Antibody substitutions against a Vibrio DUF7683 domain

An aspartate follows a phenylalanine in a glycine-rich loop of the target, a DUF7683 domain-containing protein from Vibrio. The binder facing it is an antibody Fv. All structures and outcomes here are computed, and none has been tested by experiment.

Target: MKIVIEKFDKQTELLVSELAIEQEHLDGIAQVLGLKEDDIQFLTSGAGGFDISDAQALDIEKLIDKYFYDPEYDYQLGTAD

Starting design: VH: EVQLLESGGDLIQPGGSLRLSCAASGVTISIYDMSWVRQAPGKGLEWVSIIKGNGRIRYADSVKGRFTISRDNSKNTLYLQMHSLRAEDTAVYYCARSYSRGPMDVWGKGTTVTVSS VL: DIVMTQSPSFLSASVGDRVTITCRASQGISKHLAWYQQKPGKAPKLLIQAASILASGVPSRFSGSGSGTEFTLTISSLQPEDFATYYCQQHLVTPLTFGQGTKVEIK

Predicted structure:
């Protein structure tokens, strides 16, 4: 199971693409999003995800040293197989 | 244990205003999607509004321009400000938590709004 | 808007019966479909998420299936506590929409 940043079209609300995240970054991203242990447990179960705000996306870019943020889209943290 | 408790339902005349509150415990609501869902007497469930974890807000067409969803993160409380109330707004109002683009896995017990002259 | 249509709207059954409720979406929703149970005077309770995944604490006699536009909720052996109204709901896009409900009553 992979941790991903999911990119959504703002108007259609449909998934456009996914960005795979290295497992080593999960704790840092969880801290940016304010997730607690139960939230991380839920995330890794594969049952759903968490929205990422514009400010949080920029913080995550710095953490993972990769640019992905486009203000024309919405993002969430999720999982993929 | 996550609990949601609605309050603020009342009997009110058409054209009136009410503010519903949903106090949350055992969860930080700001990282989840929070919705209001209503149920008219003897009828089915109707989604009213959502505020997403990223702050995006959406409304059902039937309430746009009359209802405003908001949350106060310092009080861990969701609100629904209702204006220009109509008889058709008579319902039990539930607040519900969901994960991003997920189902509503936690519901409050509801608060009753009755709009009649 | 994605219209959710349940059938039947009303169902009379006996304890021990196998019960099947269907839900049709007006557009493809992949597996973004939930089922809720609601008893009179109570809030809805999540039963099934992602079309087929049982929510925590839900008895194994409940099962969900389907993808795309056609979905089913099955109760393999109806129990006295299962007499309730059941709703499907799509959670792919706003406006979030529910089926009209299926009331399951004692025969």

Binder residues are marked HC (heavy chain) or LC (light chain), and unmarked residues belong to the target. Numbering is sequential along each chain rather than by an antibody scheme. The starting design is the first running best.

1. HC D33, in CDR-H1, sits near the like-charged D51. In CDR-H3, HC S100 hydrogen-bonds to G49, D51 and Q76, while HC G102 has no steady partner. Would HC D33R, S100G and G102F together disrupt binding? Result: No, predicted binding improves, and this candidate becomes the running best. The arginine forms a salt bridge with D51, the glycine keeps only the backbone bond to G49, and the phenylalanine lies against A47 and G48. HC K52 switches its salt bridge from D51 to E13. Replacing repulsion with attraction probably helps, though no substitution is isolated.

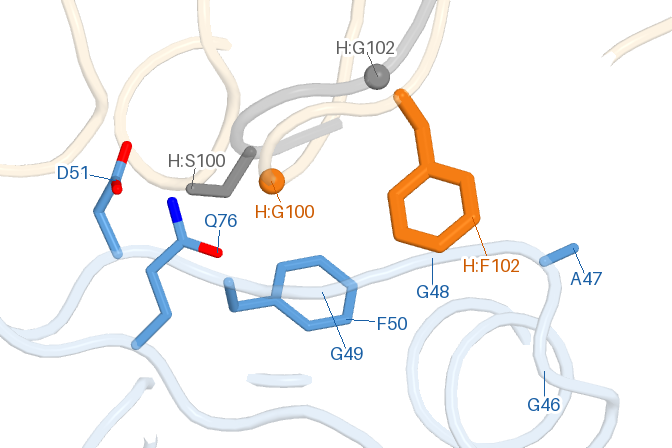
HC S100G and G102F beside target G46 to D51 and Q76, with old side chains gray, new ones orange and target residues blue. The close-ups each come from a single predicted structure, whose polar contacts are dashed; a bond that most other predictions lack is treated as absent in the text.

2. HC R33 now pairs with D51. Would an HC R33S candidate outcompete the running best? Result: No, it is predicted to lose. Serine hydrogen-bonds to D51 but gives up the salt bridge and close fit, suggesting that a small neutral partner is not enough.

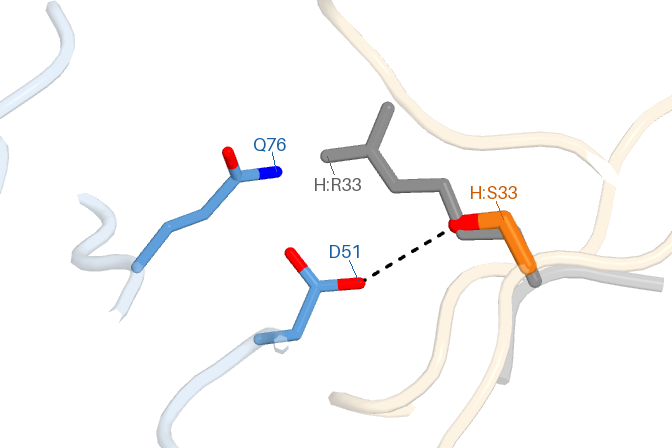
HC R33S with target D51 and Q76.

3. HC R101 rests against F8, HC F102 covers A47 and G48, and LC V93 grazes T12, E13 and L14. Would HC R101L, HC F102L and LC V93S be worth keeping? Result: No, modelled binding declines. The leucines preserve those contacts, HC L102 also reaches F42, and the serine still only brushes the target. HC Y99 loses G48, but the contacts offer no clear explanation.

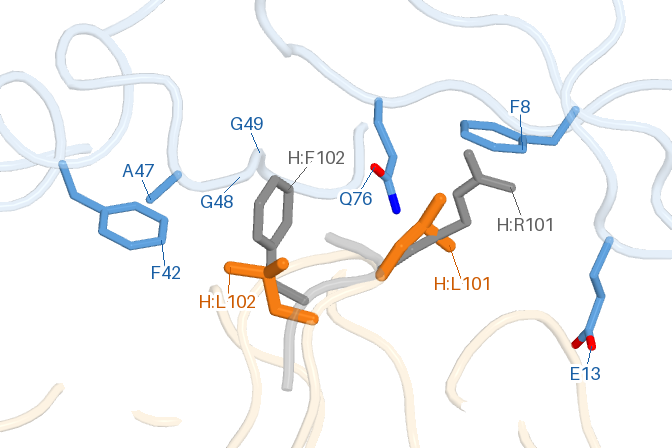
HC F102L and R101L near target F8, F42, A47 and G48.

4. HC R33 bridges to D51, and HC R56, in CDR-H2, bridges to D74 while lying against K10. In which direction do HC R33N and R56Y push binding? Result: Sharply downward in the prediction. The candidate has no reliably modelled position on the target. Removing positive partners for both aspartates is a plausible cause.

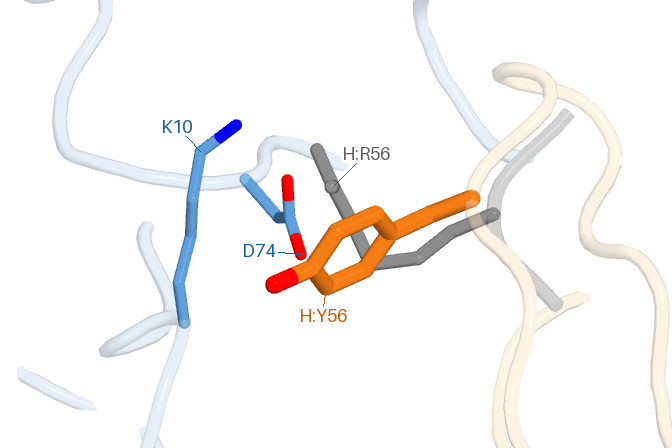
HC R56Y with target K10 and D74.

5. HC I31 skims L33 to L35, D39 and F50, and HC F102 covers A47 and G48. Would HC I31T and F102Y disrupt binding? Result: No, predicted binding looks undisturbed, and the running best stays. Threonine settles against F50, while tyrosine keeps the ring contacts, reaches G49 and hydrogen-bonds to the G46 backbone. These additions bring no evident advantage.

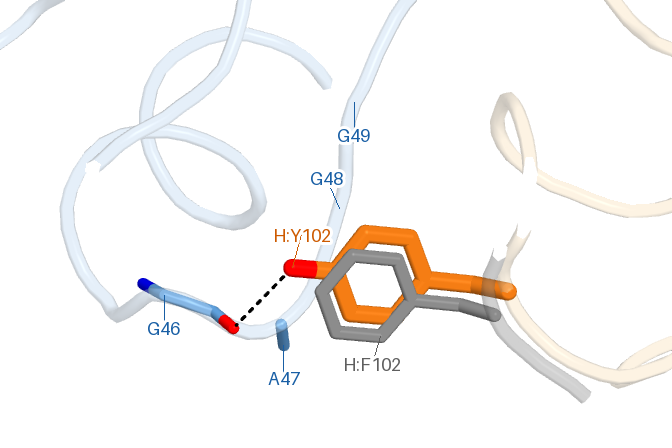
HC F102Y beside target G46 to G49.

6. HC Y32 hydrogen-bonds to D39 and leans on F50, HC R101 touches F8, and HC F102 meets A47 and G48. Would a candidate with HC Y32S, R101M and F102L outcompete the running best? Result: Plausibly not; they are predicted to be evenly matched, so nothing is adopted. Serine has no steady contact, and leucine moves to F42. Methionine lies along G49, F50, D51 and Q76, and HC Y99 bonds to D39, perhaps compensating for the missing tyrosine.

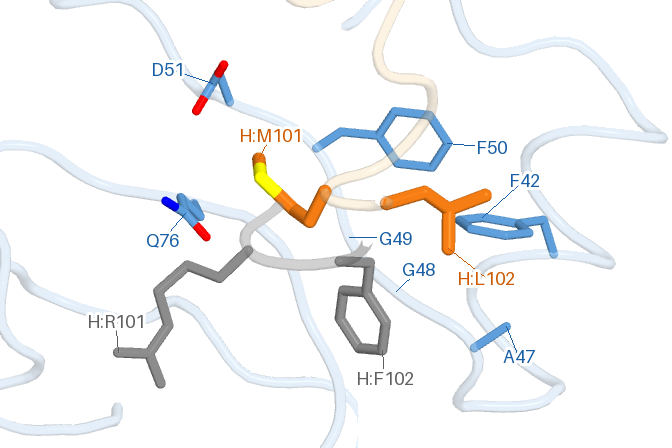
HC R101M and F102L near target F42, G49 to D51 and Q76.

7. HC Y32 engages D39 and F50, HC R101 meets F8, and LC T94, in CDR-L3, hydrogen-bonds to E13. Would HC Y32N, HC R101K and LC T94R be worth keeping? Result: No, predicted binding falls steeply. No dependable bound arrangement emerges. Arginine might seem a natural partner for E13, but it may be too long for a place threonine fills snugly. Either HC substitution could also be responsible.

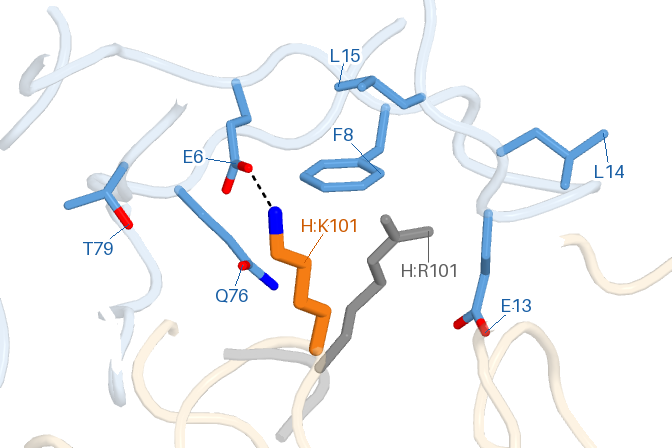
HC R101K near target F8, E13 and Q76.

8. HC G100 makes a backbone bond to G49, and HC F102 covers A47 and G48. In which direction do HC G100T and F102G push binding? Result: Nowhere; the prediction stays put, as does the running best. Threonine keeps the backbone bond, fits against G49 to D51 and hydrogen-bonds to Q76, while glycine makes no steady contact. A gain at one position may offset a loss at the other.

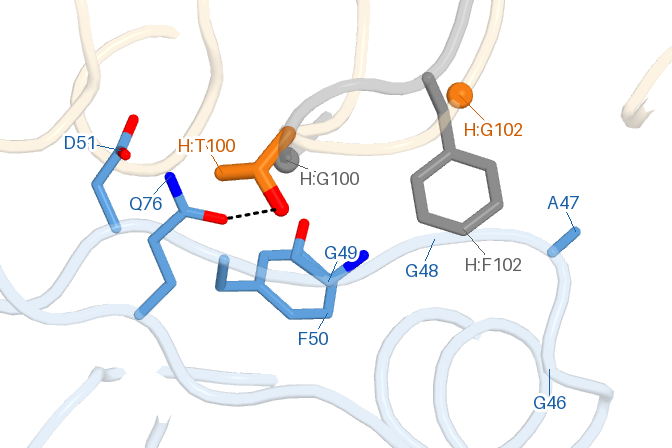
HC G100T and F102G beside target G46 to D51 and Q76.

9. HC Y99 touches F42, A47 and G48 and bonds to the A47 backbone, while the framework residue LC Q49 grazes A47. Would HC Y99H and LC Q49R disrupt binding? Result: No, computed binding is about the same, and neither is carried forward. Histidine nestles against F42, G48 and F50, and arginine meets A47 and bonds to the G46 backbone. A smaller ring apparently serves in this combination.

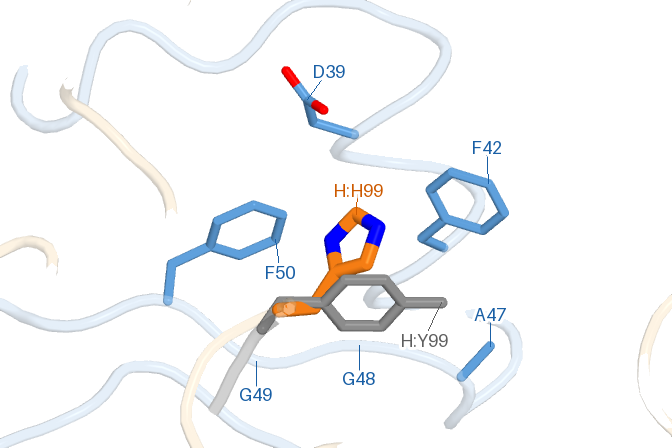
HC Y99H near target F42, A47, G48 and F50.

10. HC N54, in CDR-H2, sits against D51. Would an HC N54R candidate outcompete the running best? Result: No, it is predicted to lose by a wide margin. Arginine lies against I52 and S53 instead, forming no salt bridge with D51. The position probably suits a shorter side chain, and a nearby acid does not guarantee that added positive charge helps.

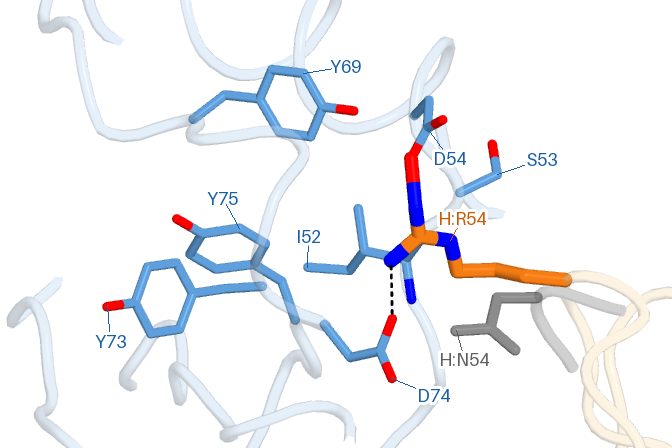
HC N54R near target I52, S53 and D74.

11. HC Y32 bonds to D39 and leans on F50. Would HC Y32R be worth keeping? Result: No, predicted binding declines. Arginine gains a salt bridge with D39 but leaves F50. Since serine is tolerated here in candidate 6, where methionine covers F50, the cost may come from leaving F50 less covered or from crowding in another positive charge.

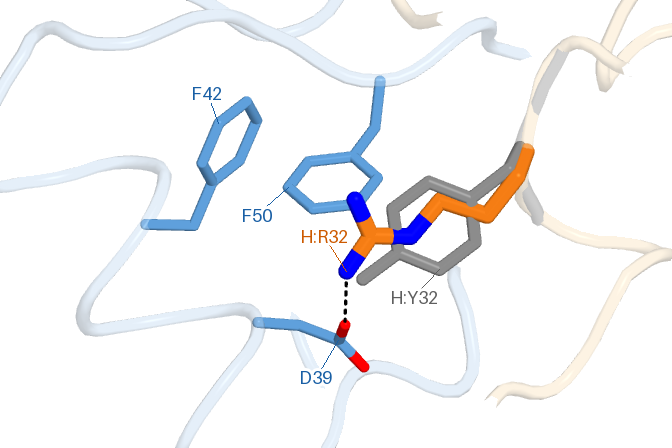
HC Y32R with target D39, F42 and F50.

12. HC R33 pairs with D51, and HC F102 covers A47 and G48. In which direction do HC R33Y and F102R push binding? Result: Far downward, by prediction. Tyrosine hydrogen-bonds to D51 and Q76, and arginine bonds to the G46 and A47 backbone. As in candidate 2, hydrogen bonds seem a poor replacement for the D51 salt bridge, although HC R102 may share the blame.

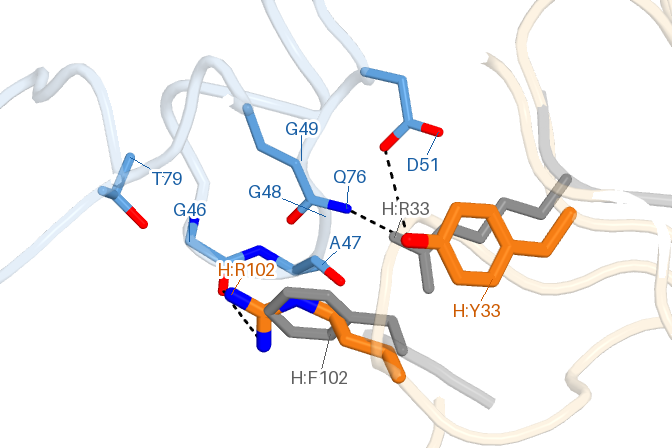
HC F102R and R33Y near target G46 to G49, D51 and Q76.

13. HC Y32 bonds to D39, HC R56 pairs with D74, and HC R58 pairs with E13 and bonds to the K10 backbone. Would HC Y32E, R56K and R58M disrupt binding? Result: Yes, predicted binding is severely disrupted. Lysine keeps the D74 bridge, but glutamate puts like charge beside D39, methionine hardly reaches E13, and HC K52 loses its E13 bridge too. Poorer charge matching is the likely cause.

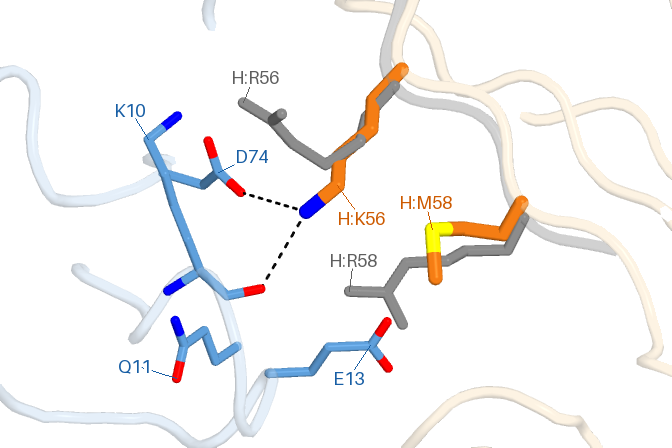
HC R56K and R58M with target K10, Q11, E13 and D74.

14. HC R97, at the base of CDR-H3, only brushes F42. Would an HC R97F candidate outcompete the running best? Result: No, it is expected to bind less well. Phenylalanine finds no steady partner. The contacts explain little, so the arginine may help by supporting the loop's shape.

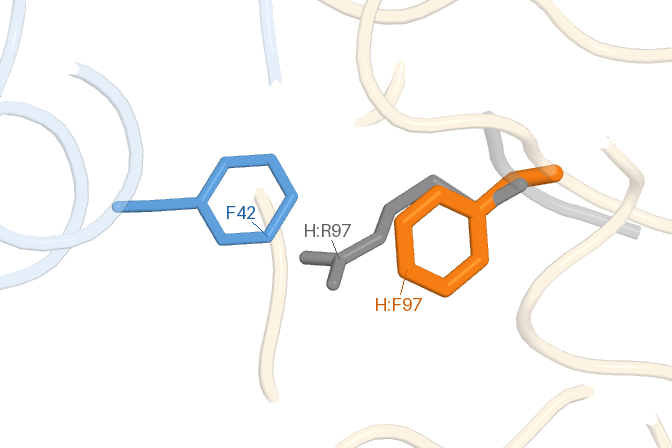
HC R97F with target F42.

15. HC P103, in CDR-H3, has no steady target contact, and LC T94 rests against E13 and hydrogen-bonds to it. Would HC P103G and LC T94S be worth keeping? Result: Yes, modelled binding improves, and this candidate becomes the running best. Serine retains the E13 bonds, and glycine stays clear of the target. HC F102 extends to G46, and LC V93 closes on E13 and L14. A freer loop or a smaller side chain may let these neighbours settle, but the effects cannot be separated.

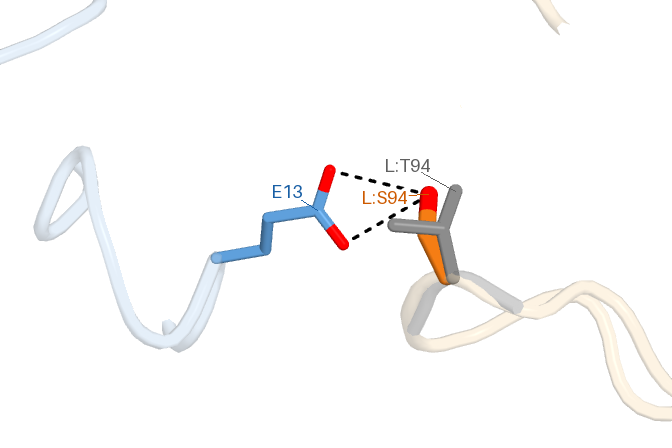
LC T94S with target E13.

16. HC R33 pairs with D51, HC G53 bonds to D51 through its backbone, and HC Y99 lies against F42, G48 and F50. In which direction do HC R33K, G53Q and Y99F push binding? Result: Steeply downward in the prediction. The candidate cannot be placed on the target with confidence. Lysine keeps the charge and phenylalanine the ring, so glutamine crowding a glycine position is a suspect, though unproven.

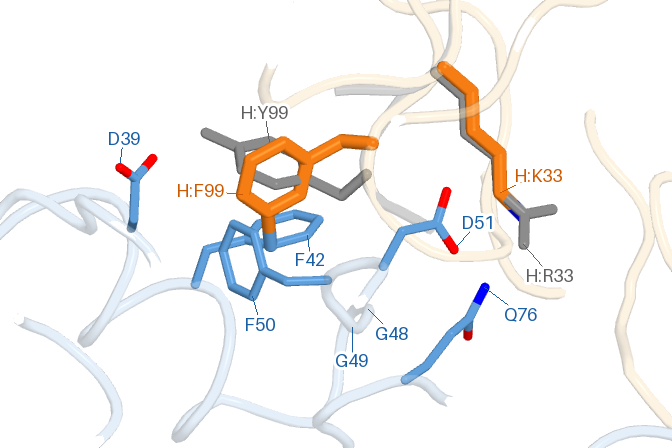
HC Y99F and R33K near target F42, F50, D51 and Q76.

17. HC R101 rests against F8. Would HC R101N disrupt binding? Result: No, it enhances predicted binding and joins the running best. Asparagine leaves F8 and hydrogen-bonds to Q76 through both backbone and side chain, while LC Q49 gains a bond to the A47 backbone. A compact amide probably suits Q76 better than a long, charged side chain does.

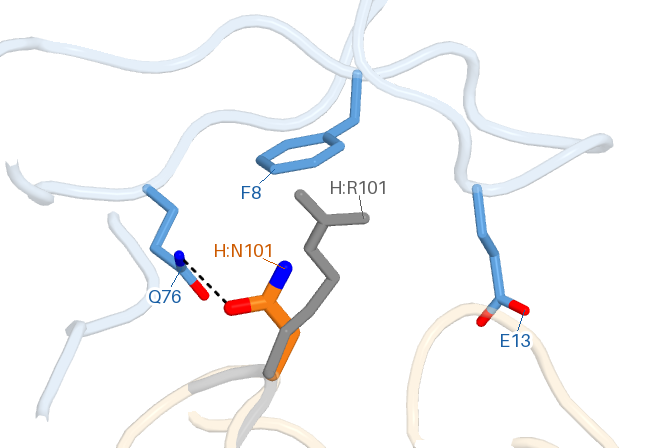
HC R101N with target F8, E13 and Q76.

Candidate 17 is the best overall and is predicted to bind far better than the start. It carries HC D33R, S100G, R101N, G102F and P103G, plus LC T94S.

Final design: VH: EVQLLESGGDLIQPGGSLRLSCAASGVTISIYRMSWVRQAPGKGLEWVSIIKGNGRIRYADSVKGRFTISRDNSKNTLYLQMHSLRAEDTAVYYCARSYGNFGMDVWGKGTTVTVSS VL: DIVMTQSPSFLSASVGDRVTITCRASQGISKHLAWYQQKPGKAPKLLIQAASILASGVPSRFSGSGSGTEFTLTISSLQPEDFATYYCQQHLVSPLTFGQGTKVEIK

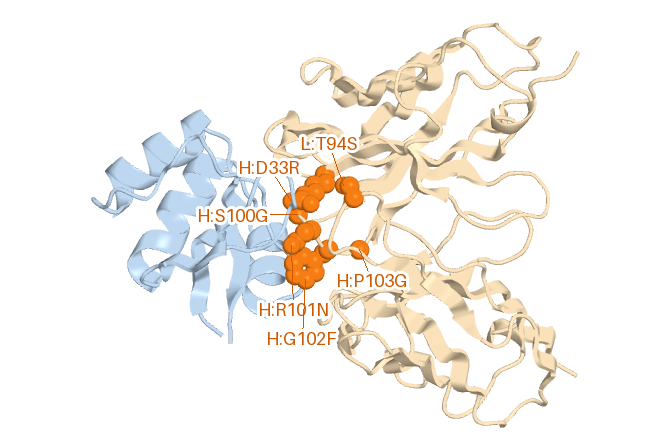
The whole final complex, with the target pale blue, the binder pale orange and side chains that differ from the start as orange spheres.

The predictions favor well-placed positive partners for the target's acids: arginine at HC 33 for D51, HC R56 for D74, and HC K52 and R58 for E13. They also favor short polar side chains, with HC N54 beside D51, HC N101 bonding to Q76 and LC S94 bonding to E13. HC G53 and G100 supply backbone bonds to D51 and G49.

Aromatic rings at HC 32, 99 and 102 cover F42, F50 and the G46 to G48 stretch, though each tolerates replacement in some combination. LC L92 and V93 provide nonpolar cover for L14. HC R97 and G103 appear in the best design despite having little or no target contact.

The predictions argue against neutral replacements for HC R33, arginine at HC 32 or 54, phenylalanine at HC 97 and, less certainly, an acid facing D39. An extra hydrogen bond or salt bridge does not by itself make a better predicted binder.